# Side-chain substitutions in a minibinder for a sorghum helical-domain protein

The target is a bifunctional inhibitor/plant lipid transfer protein/seed storage helical domain-containing protein from *Sorghum bicolor*.

Target sequence: MFMMQHVWGEEDCYQEKNLVLLKCRKTLIVGKPYVGPSISCIHAVGHSRMNCVCEKLTVGEQDEISARKLVRLARECHNPVSGGIKCGTFTVPHMMSTARAHP

Starting binder sequence: SSSREREELKERLRERVEKFERNLNKLKDEETREEVRDDIAFVKRVLRNGDTTSPEFLELLISAAQDEYAENFGFPLE

Predicted complex (target, then binder):
């Protein structure tokens, strides 16, 4: 545990982000209704540090990829972005998971 | 009952994945066939993880498998 506090691969989530945006494009695309994720999309999200992916989302990527949909997708894949994190320009709310979260 | 629901959903998912796997050779595009094979492998790993998977996640995978099958063959899994 202590090694993870002292040595980080924070910069390394670019590969995770790129894979998520690639595999999940249909789900995340701006201007269309939200559609459920493909198996490969679910797999990519499950293996990614989604707080980091959100924090690395660029302005350019947000022209095509909805940050709101990315947060919803992460929740649905059971790998949610933490409340209070900025996902691009969208700040993740705290409220829904605590109200429905079973102890 | 959550444990029983989980086992029933795992059985449904397994059946759909096995049907998809049996029909892989009907996909003519090699790149598509490799993608589907990788997706099937991932789902099989989820199924092997025992009781670590929620019913909601299993339902998501069942829906995703059904959609992927329909996209590739033009009709839903039975």
């Amino acid at each position: 545990m202590f090694m993870m506090q002292h040595v980080w691969g924070e910069e390394d989530c670019y590969q995770e982000k790129n894979l998520v945006l690639l595999k999940c494009r249909k789900t995340l695309i701006v201007g269309k209704p939200y559609v459920g994720p493909s198996i490969s999309c679910i797999h990519a999200v499950g293996h990614s540090r989604m707080n980091c992916v959100c924090e690395k989302l660029t302005v350019g990527e947000q022209d095509e990829i909805s940050a709101r949909k990315l947060v919803r997708l992460a929740r649905e894949c059971h790998n949610p972005v933490s409340g209070g994190i900025k996902c691009g320009t969208f700040t993740v709310p705290h409220m829904m998971s605590t109200a429905r979260a079973h102890p | 009952s959550s444990s029983r629901e989980r086992e029933e959903l795992k059985e449904r998912l397994r059946e759909r994945v096995e049907k998809f796997e049996r029909n892989l050779n009907k996909l003519k595009d090699e790149e598509t066939r490799e993608e589907v094979r990788d997706d099937i492998a991932f789902v099989k790993r989820v199924l092997r993880n025992g009781d670590t998977t929620s019913p909601e996640f299993l339902e998501l995978l069942i829906s995703a498998a059904q959609d992927e099958y329909a996209e590739n063959f033009g009709f839903p899994l039975e």

All structures and outcomes described here are model predictions, and none is an experimental measurement.

## The interface around target Ile39 and His43

D39L/F42N/V43T/E56Y appears strongly detrimental to predicted binding relative to the starting design. In binder helix 2, Asp39 originally rests against target Ile39 and Ser40, Phe42 against target His43, and Val43 against target Ile39. The variant has no reliably modelled pose. Making positions 42 and 43 more polar may weaken this packing, although no substitution is isolated.

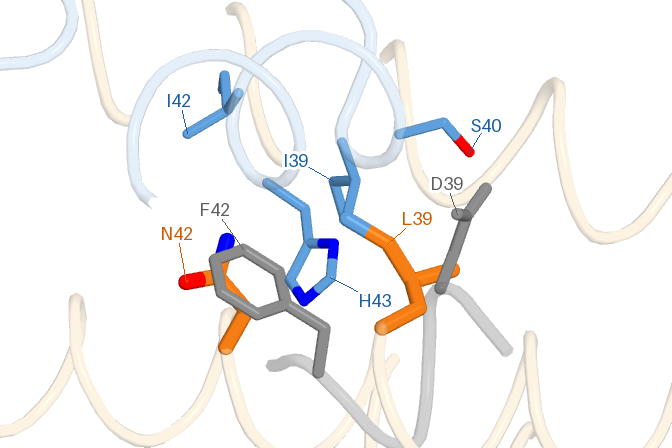
D39L and F42N near target Ile39, Ser40, Ile42 and His43, with old side chains gray, new ones orange and target residues blue. Each close-up shows one of several predicted models, with close polar atoms joined by dashes; the discussion ignores those that don't recur across predictions.

Basically, D39K/A64V/E68A/E71D pushes predicted binding far downward, and the variant cannot be placed with confidence. In binder helix 3, Ala64 lies against target Ser38 and Ile39, where branched valine may not fit. Aspartate at 71 keeps its charge but may be too short for the salt bridge that Glu71 makes with target Lys26.

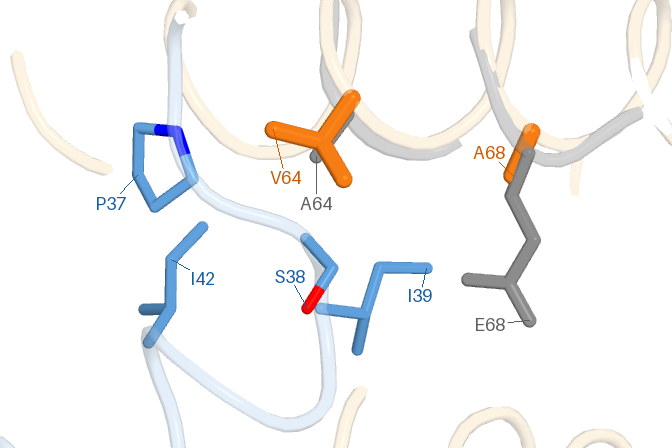
A64V and E68A laid onto the earlier pose, near target Pro37, Ser38, Ile39 and Ile42.

The binder with F42Y/A70R should bind the target more avidly than the starting design. Tyr42 keeps the packing against target His43 and also reaches target His47, while position 70 has no lasting contact before or after. The likelier contributor is tyrosine, whose ring and hydroxyl suit a histidine-bearing surface. This variant becomes the working design.

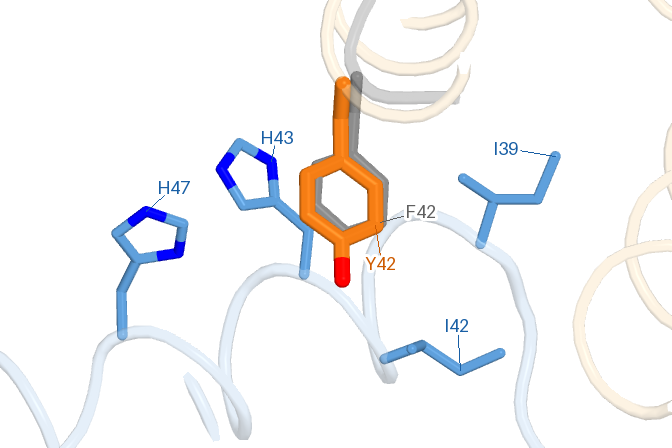
F42Y near target Ile39, Ile42, His43 and His47.

## Binder helix 3 and its neighbours

Provided E34K/D51P/E56S/E78Q is present, the binder's hold on the target is predicted to tighten. Glu56 only grazes target His78, whereas the shorter Ser56 forms a hydrogen bond with it. The other substituted positions make no persistent contact, though they could influence charge or loop shape. All four substitutions are carried forward.

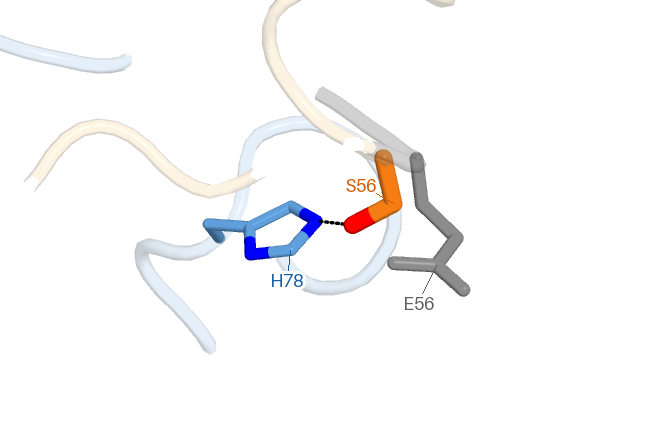
E56S beside target His78.

Y42M/L61R/A65L appears highly detrimental to predicted binding, leaving no dependable pose. In the working design, binder Tyr42 now lies against target Ile39 and His43, Leu61 against target Ile42, and Ala65 just beside target Ile39. Losing the ring, placing a charge against isoleucine and enlarging the alanine could each contribute.

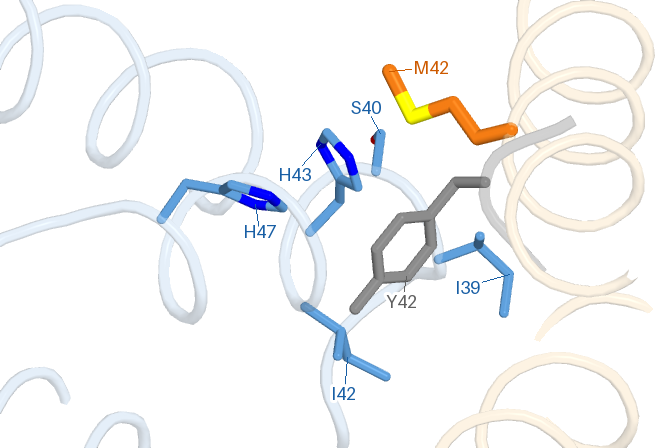
Y42M near target Ile39, Ile42, His43 and His47.

L60S/E71M pushes computed binding sharply downward, again without a trustworthy pose. Binder Leu60 covers target Pro37, Ile42 and Cys77, a nonpolar patch that small, polar serine would fill poorly. Methionine at 71 also lacks the charge to pair with target Lys26, so either loss may matter.

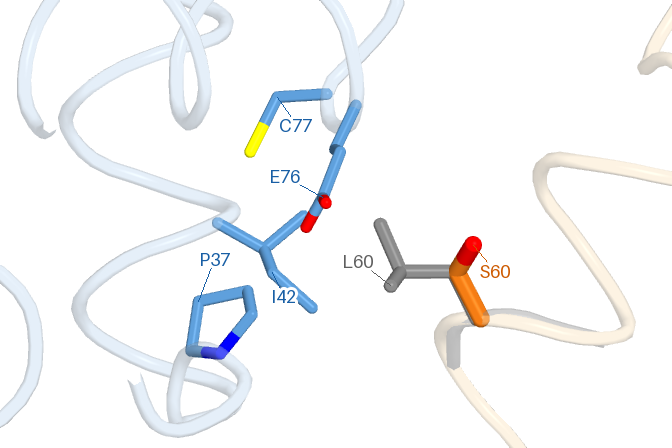
L60S laid onto the earlier pose, near target Pro37, Ile42, Glu76 and Cys77.

The binder with T52S/S56A should bind less avidly than the working design. Alanine lacks the hydroxyl of Ser56, and the hydrogen bond to target His78 disappears. Since binder loop position 52 has no lasting contact in either form, the result supports a role for that bond.

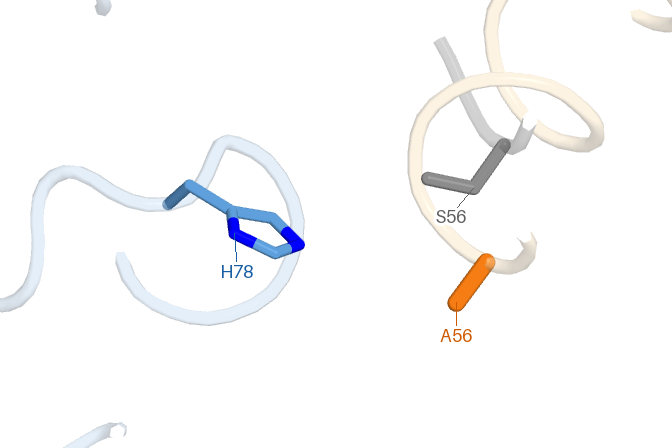
S56A beside target His78.

With Y42H/L60A/L61I present, the binder's hold is expected to loosen greatly, and its placement becomes uncertain. Alanine removes most of the side chain covering target Pro37, Ile42 and Cys77. Isoleucine reshapes the neighbouring contact with target Ile42, and histidine offers target His43 a smaller ring. The effects cannot be separated.

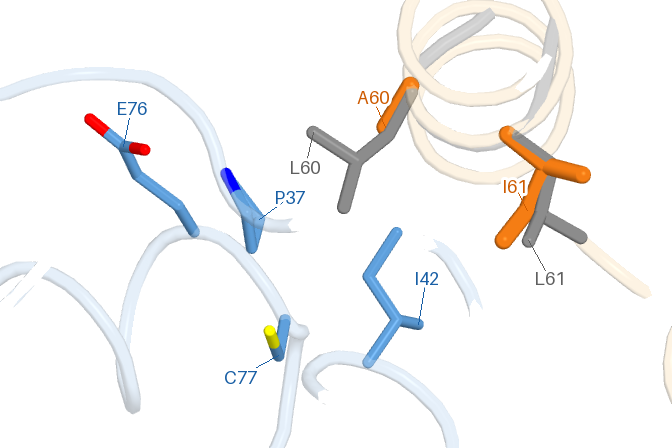
L60A and L61I laid onto the earlier pose, near target Pro37, Ile42 and Cys77.

V43I/L60Y/A65V appears severely detrimental to predicted binding and yields no convincing pose. Each substitution adds bulk, at binder positions 43 and 65 beside target Ile39 and at 60 over the patch around target Ile42. Crowding is a plausible cause, suggesting that extra hydrophobic surface needs room to be useful.

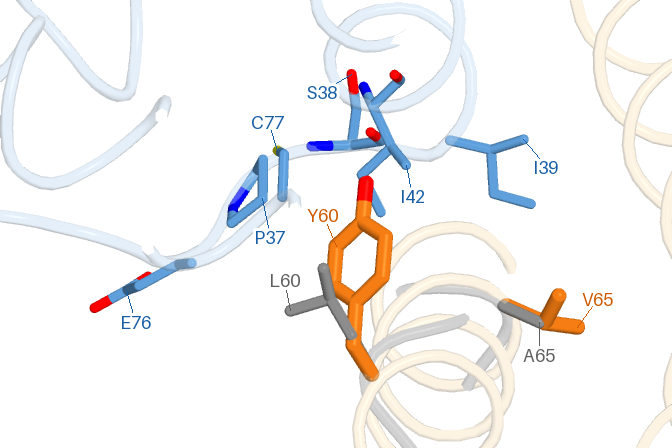
L60Y and A65V laid onto the earlier pose, near target Pro37, Ile39, Ile42 and Cys77.

## Binder helix 2 and the outer surface

Basically, E35Q/D39K/R45W pushes predicted binding downward. Binder Glu35 only brushes target Lys23 and Ser40 at this stage, and Gln35 loses even that. Lys39 keeps the contact with target Ile39 but not Ser40, while Trp45 gives up the hydrogen bond from Arg45 to target His43. Removing two acidic groups may make this face less suited to the region around target Lys23.

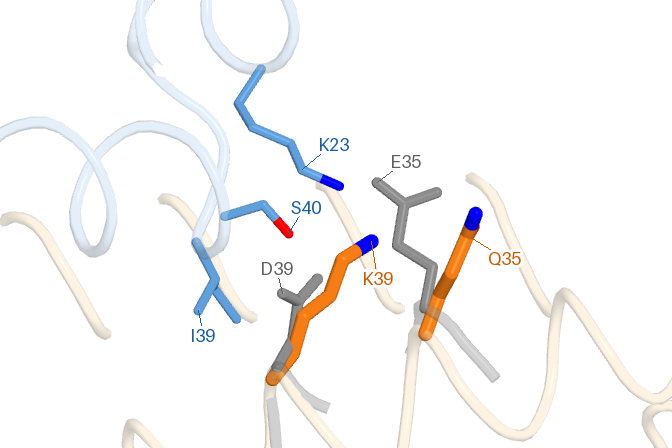
D39K and E35Q near target Lys23, Ile39 and Ser40.

The binder with D39S/Y42F/L60V should bind far less avidly than the working design. Ser39 loses target Ser40, and the shorter Val60 retains target Pro37 and Ile42 but misses Cys77. Phe42 keeps target His43 while trading Ile39 for Ile42. Binder Glu68 gains packing against target Ile39 and a hydrogen bond to its backbone, apparently without offsetting the losses.

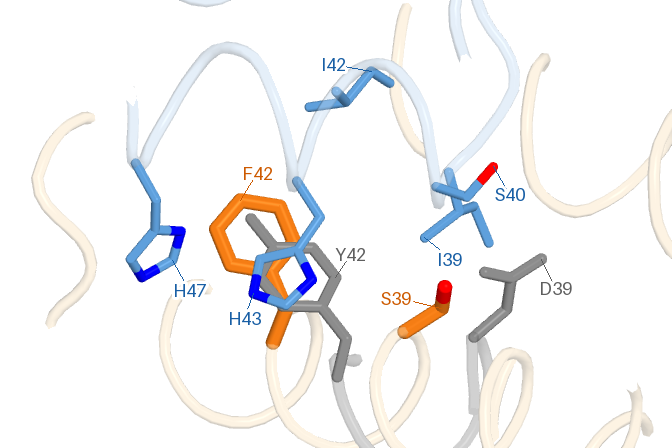
Y42F and D39S near target Ile39, Ser40, Ile42 and His43.

Provided R6K/K19A/R37E/T53Y is present, the binder's predicted hold stays about the same. None of these binder positions, in helices 1 and 2 and a loop, engages the target persistently before or after, which may explain why even a charge reversal is tolerated. The working design is retained.

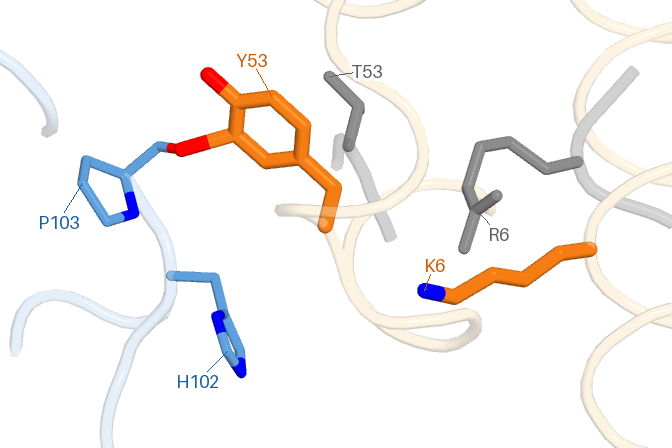
T53Y and R6K, with target His102 and Pro103.

K19V/R45S/Q66K appears beneficial to predicted binding. Ser45 gives up the hydrogen bond from Arg45 to target His43, and binder positions 19 and 66 remain out of steady contact. These contacts do not explain the gain, but they show that the bond is dispensable here. The variant becomes the working design, in which binder Glu35 forms a salt bridge with target Lys23 and Tyr42 rests on target His43 alone.

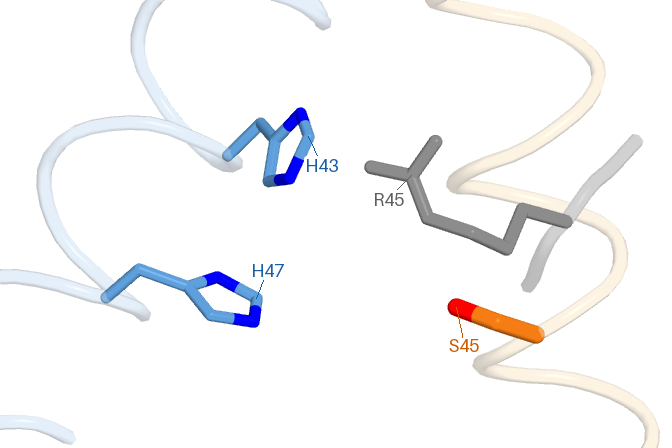
R45S near target His43 and His47.

Y42L/A64Y/A65M pushes computed binding steeply downward, with no pose reliably defined. Both binder alanines lie near target Ile39, and Ala64 also packs against target Ser38, so much larger side chains may hold the helices apart. Leucine simultaneously removes the aromatic partner of target His43.

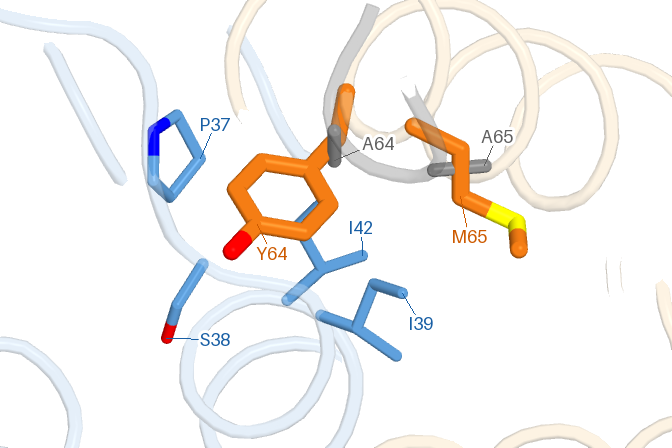
A64Y and A65M near target Pro37, Ser38, Ile39 and Ile42.

The binder with R12Q/T32K should bind about as avidly as the working design. Neither the old nor the new side chains, in binder helices 1 and 2, maintain contact with the target, consistent with the lack of effect. The pair is not adopted.

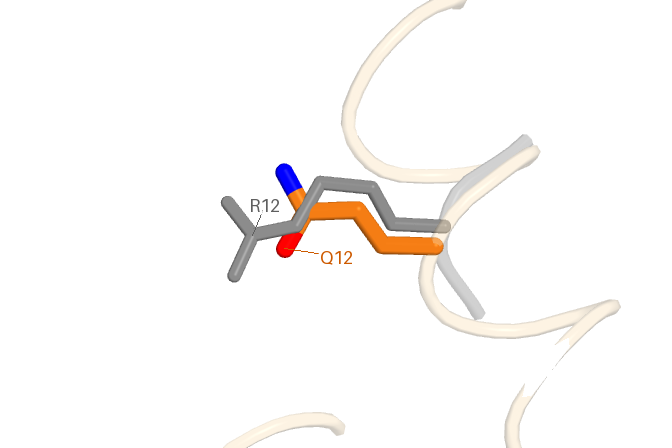
R12Q, with no target residue close enough to be drawn.

## The target Ile42 patch and the flanking lysines

With E35A/L60A present, the binder's hold is predicted to loosen considerably. A pose survives and shows what is lost: Ala35 has no salt bridge to target Lys23, and Ala60 only skims target Ile42, leaving Pro37 and Cys77 untouched. Electrostatic and packing losses probably combine, in unknown proportions.

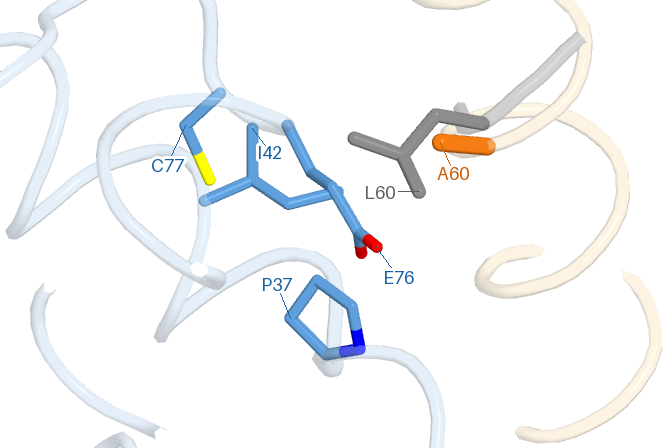
L60A near target Pro37, Ile42, Glu76 and Cys77.

Y42L/F57K/L60W/E71W appears strongly detrimental to predicted binding, and the complex is no longer modelled with confidence. Binder Phe57 normally lies against target Ile42, Cys77 and His78, where lysine would introduce a charge. Tryptophan may overfill the adjacent Leu60 site, and neither the ring against target His43 nor the acid paired with target Lys26 remains.

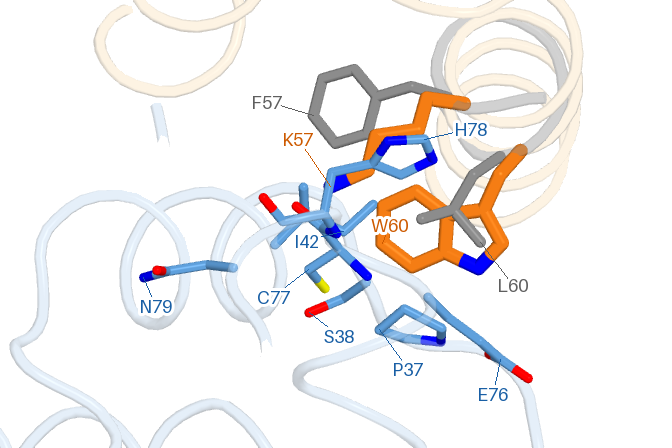
L60W and F57K laid onto the earlier pose, near target Pro37, Ile42, Cys77 and His78.

Basically, E35Q/Y42A/E68Y pushes predicted binding far downward, leaving the pose unresolved. Neutral glutamine cannot form the salt bridge to target Lys23, and alanine is unlikely to cover target His43 as tyrosine does. Binder Glu68 only grazes target Ile39, so the contribution of its replacement is hard to judge.

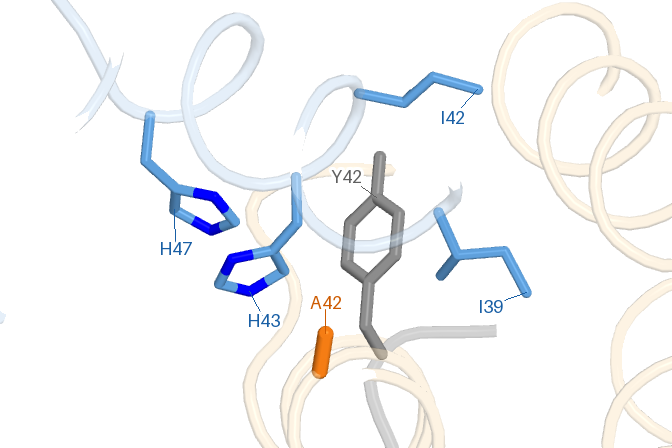
Y42A near target Ile39, Ile42, His43 and His47.

The binder with S56A/F57W/L60K/A65E should bind much less avidly than the working design, and it finds no credible pose. The hydroxyl bonded to target His78 is removed and the neighbouring ring enlarged. New charges at binder positions 60 and 65 would lie near target Ile42 and Ile39, respectively, where shedding water is probably costly.

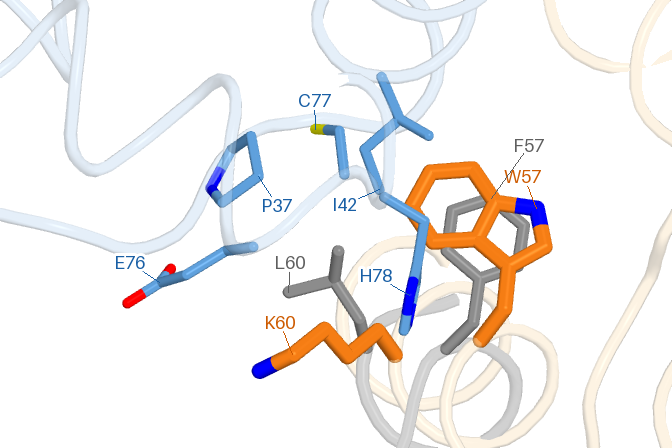
F57W and L60K near target Pro37, Ile42, Cys77 and His78.

## What the target wants from a binder

The best design combines F42Y/A70R, E34K/D51P/E56S/E78Q and K19V/R45S/Q66K. Its interface is confidently modelled, and its predicted binding is far better than that of the starting design.

Final binder sequence: SSSREREELKERLRERVEVFERNLNKLKDEETRKEVRDDIAYVKSVLRNGPTTSPSFLELLISAAKDEYRENFGFPLQ

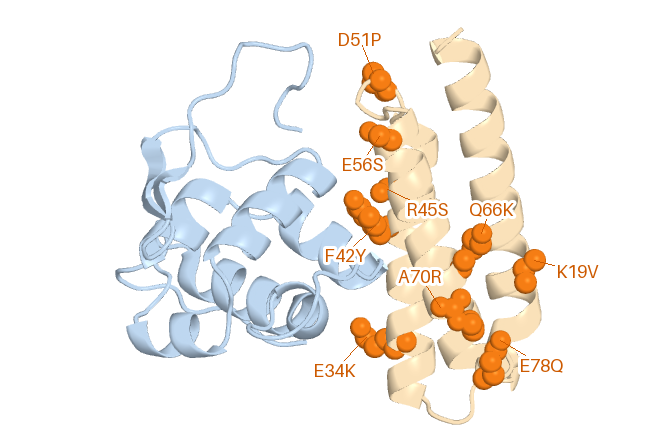
The final complex, with the target pale blue, the binder pale orange and side chains that differ from the start as orange spheres.

The predictions favor a closely fitted nonpolar centre. Binder Phe57, Leu60 and Leu61 gather around target Ile42, with Leu60 also spanning target Pro37 and Cys77. Every variant replacing Leu60 fares far worse, whether the replacement is smaller, larger or charged, although other substitutions always accompany it. Near target Ile39, the models favor binder Val43 and the small Ala64 and Ala65, with Asp39 also reaching target Ser40.

Around this centre, the predictions favor an aromatic ring at binder position 42, preferably tyrosine, against target His43, and a small hydrogen-bonding serine at 56 for target His78. Glutamates at binder positions 35 and 71 complement target Lys23 and Lys26, whereas Arg45 is not required. Positions away from the interface seem comparatively tolerant. Because substitutions always occur in groups, these preferences remain inferences, but they argue against crowding the small residues, putting charge into the nonpolar centre, or removing the ring and the flanking acids.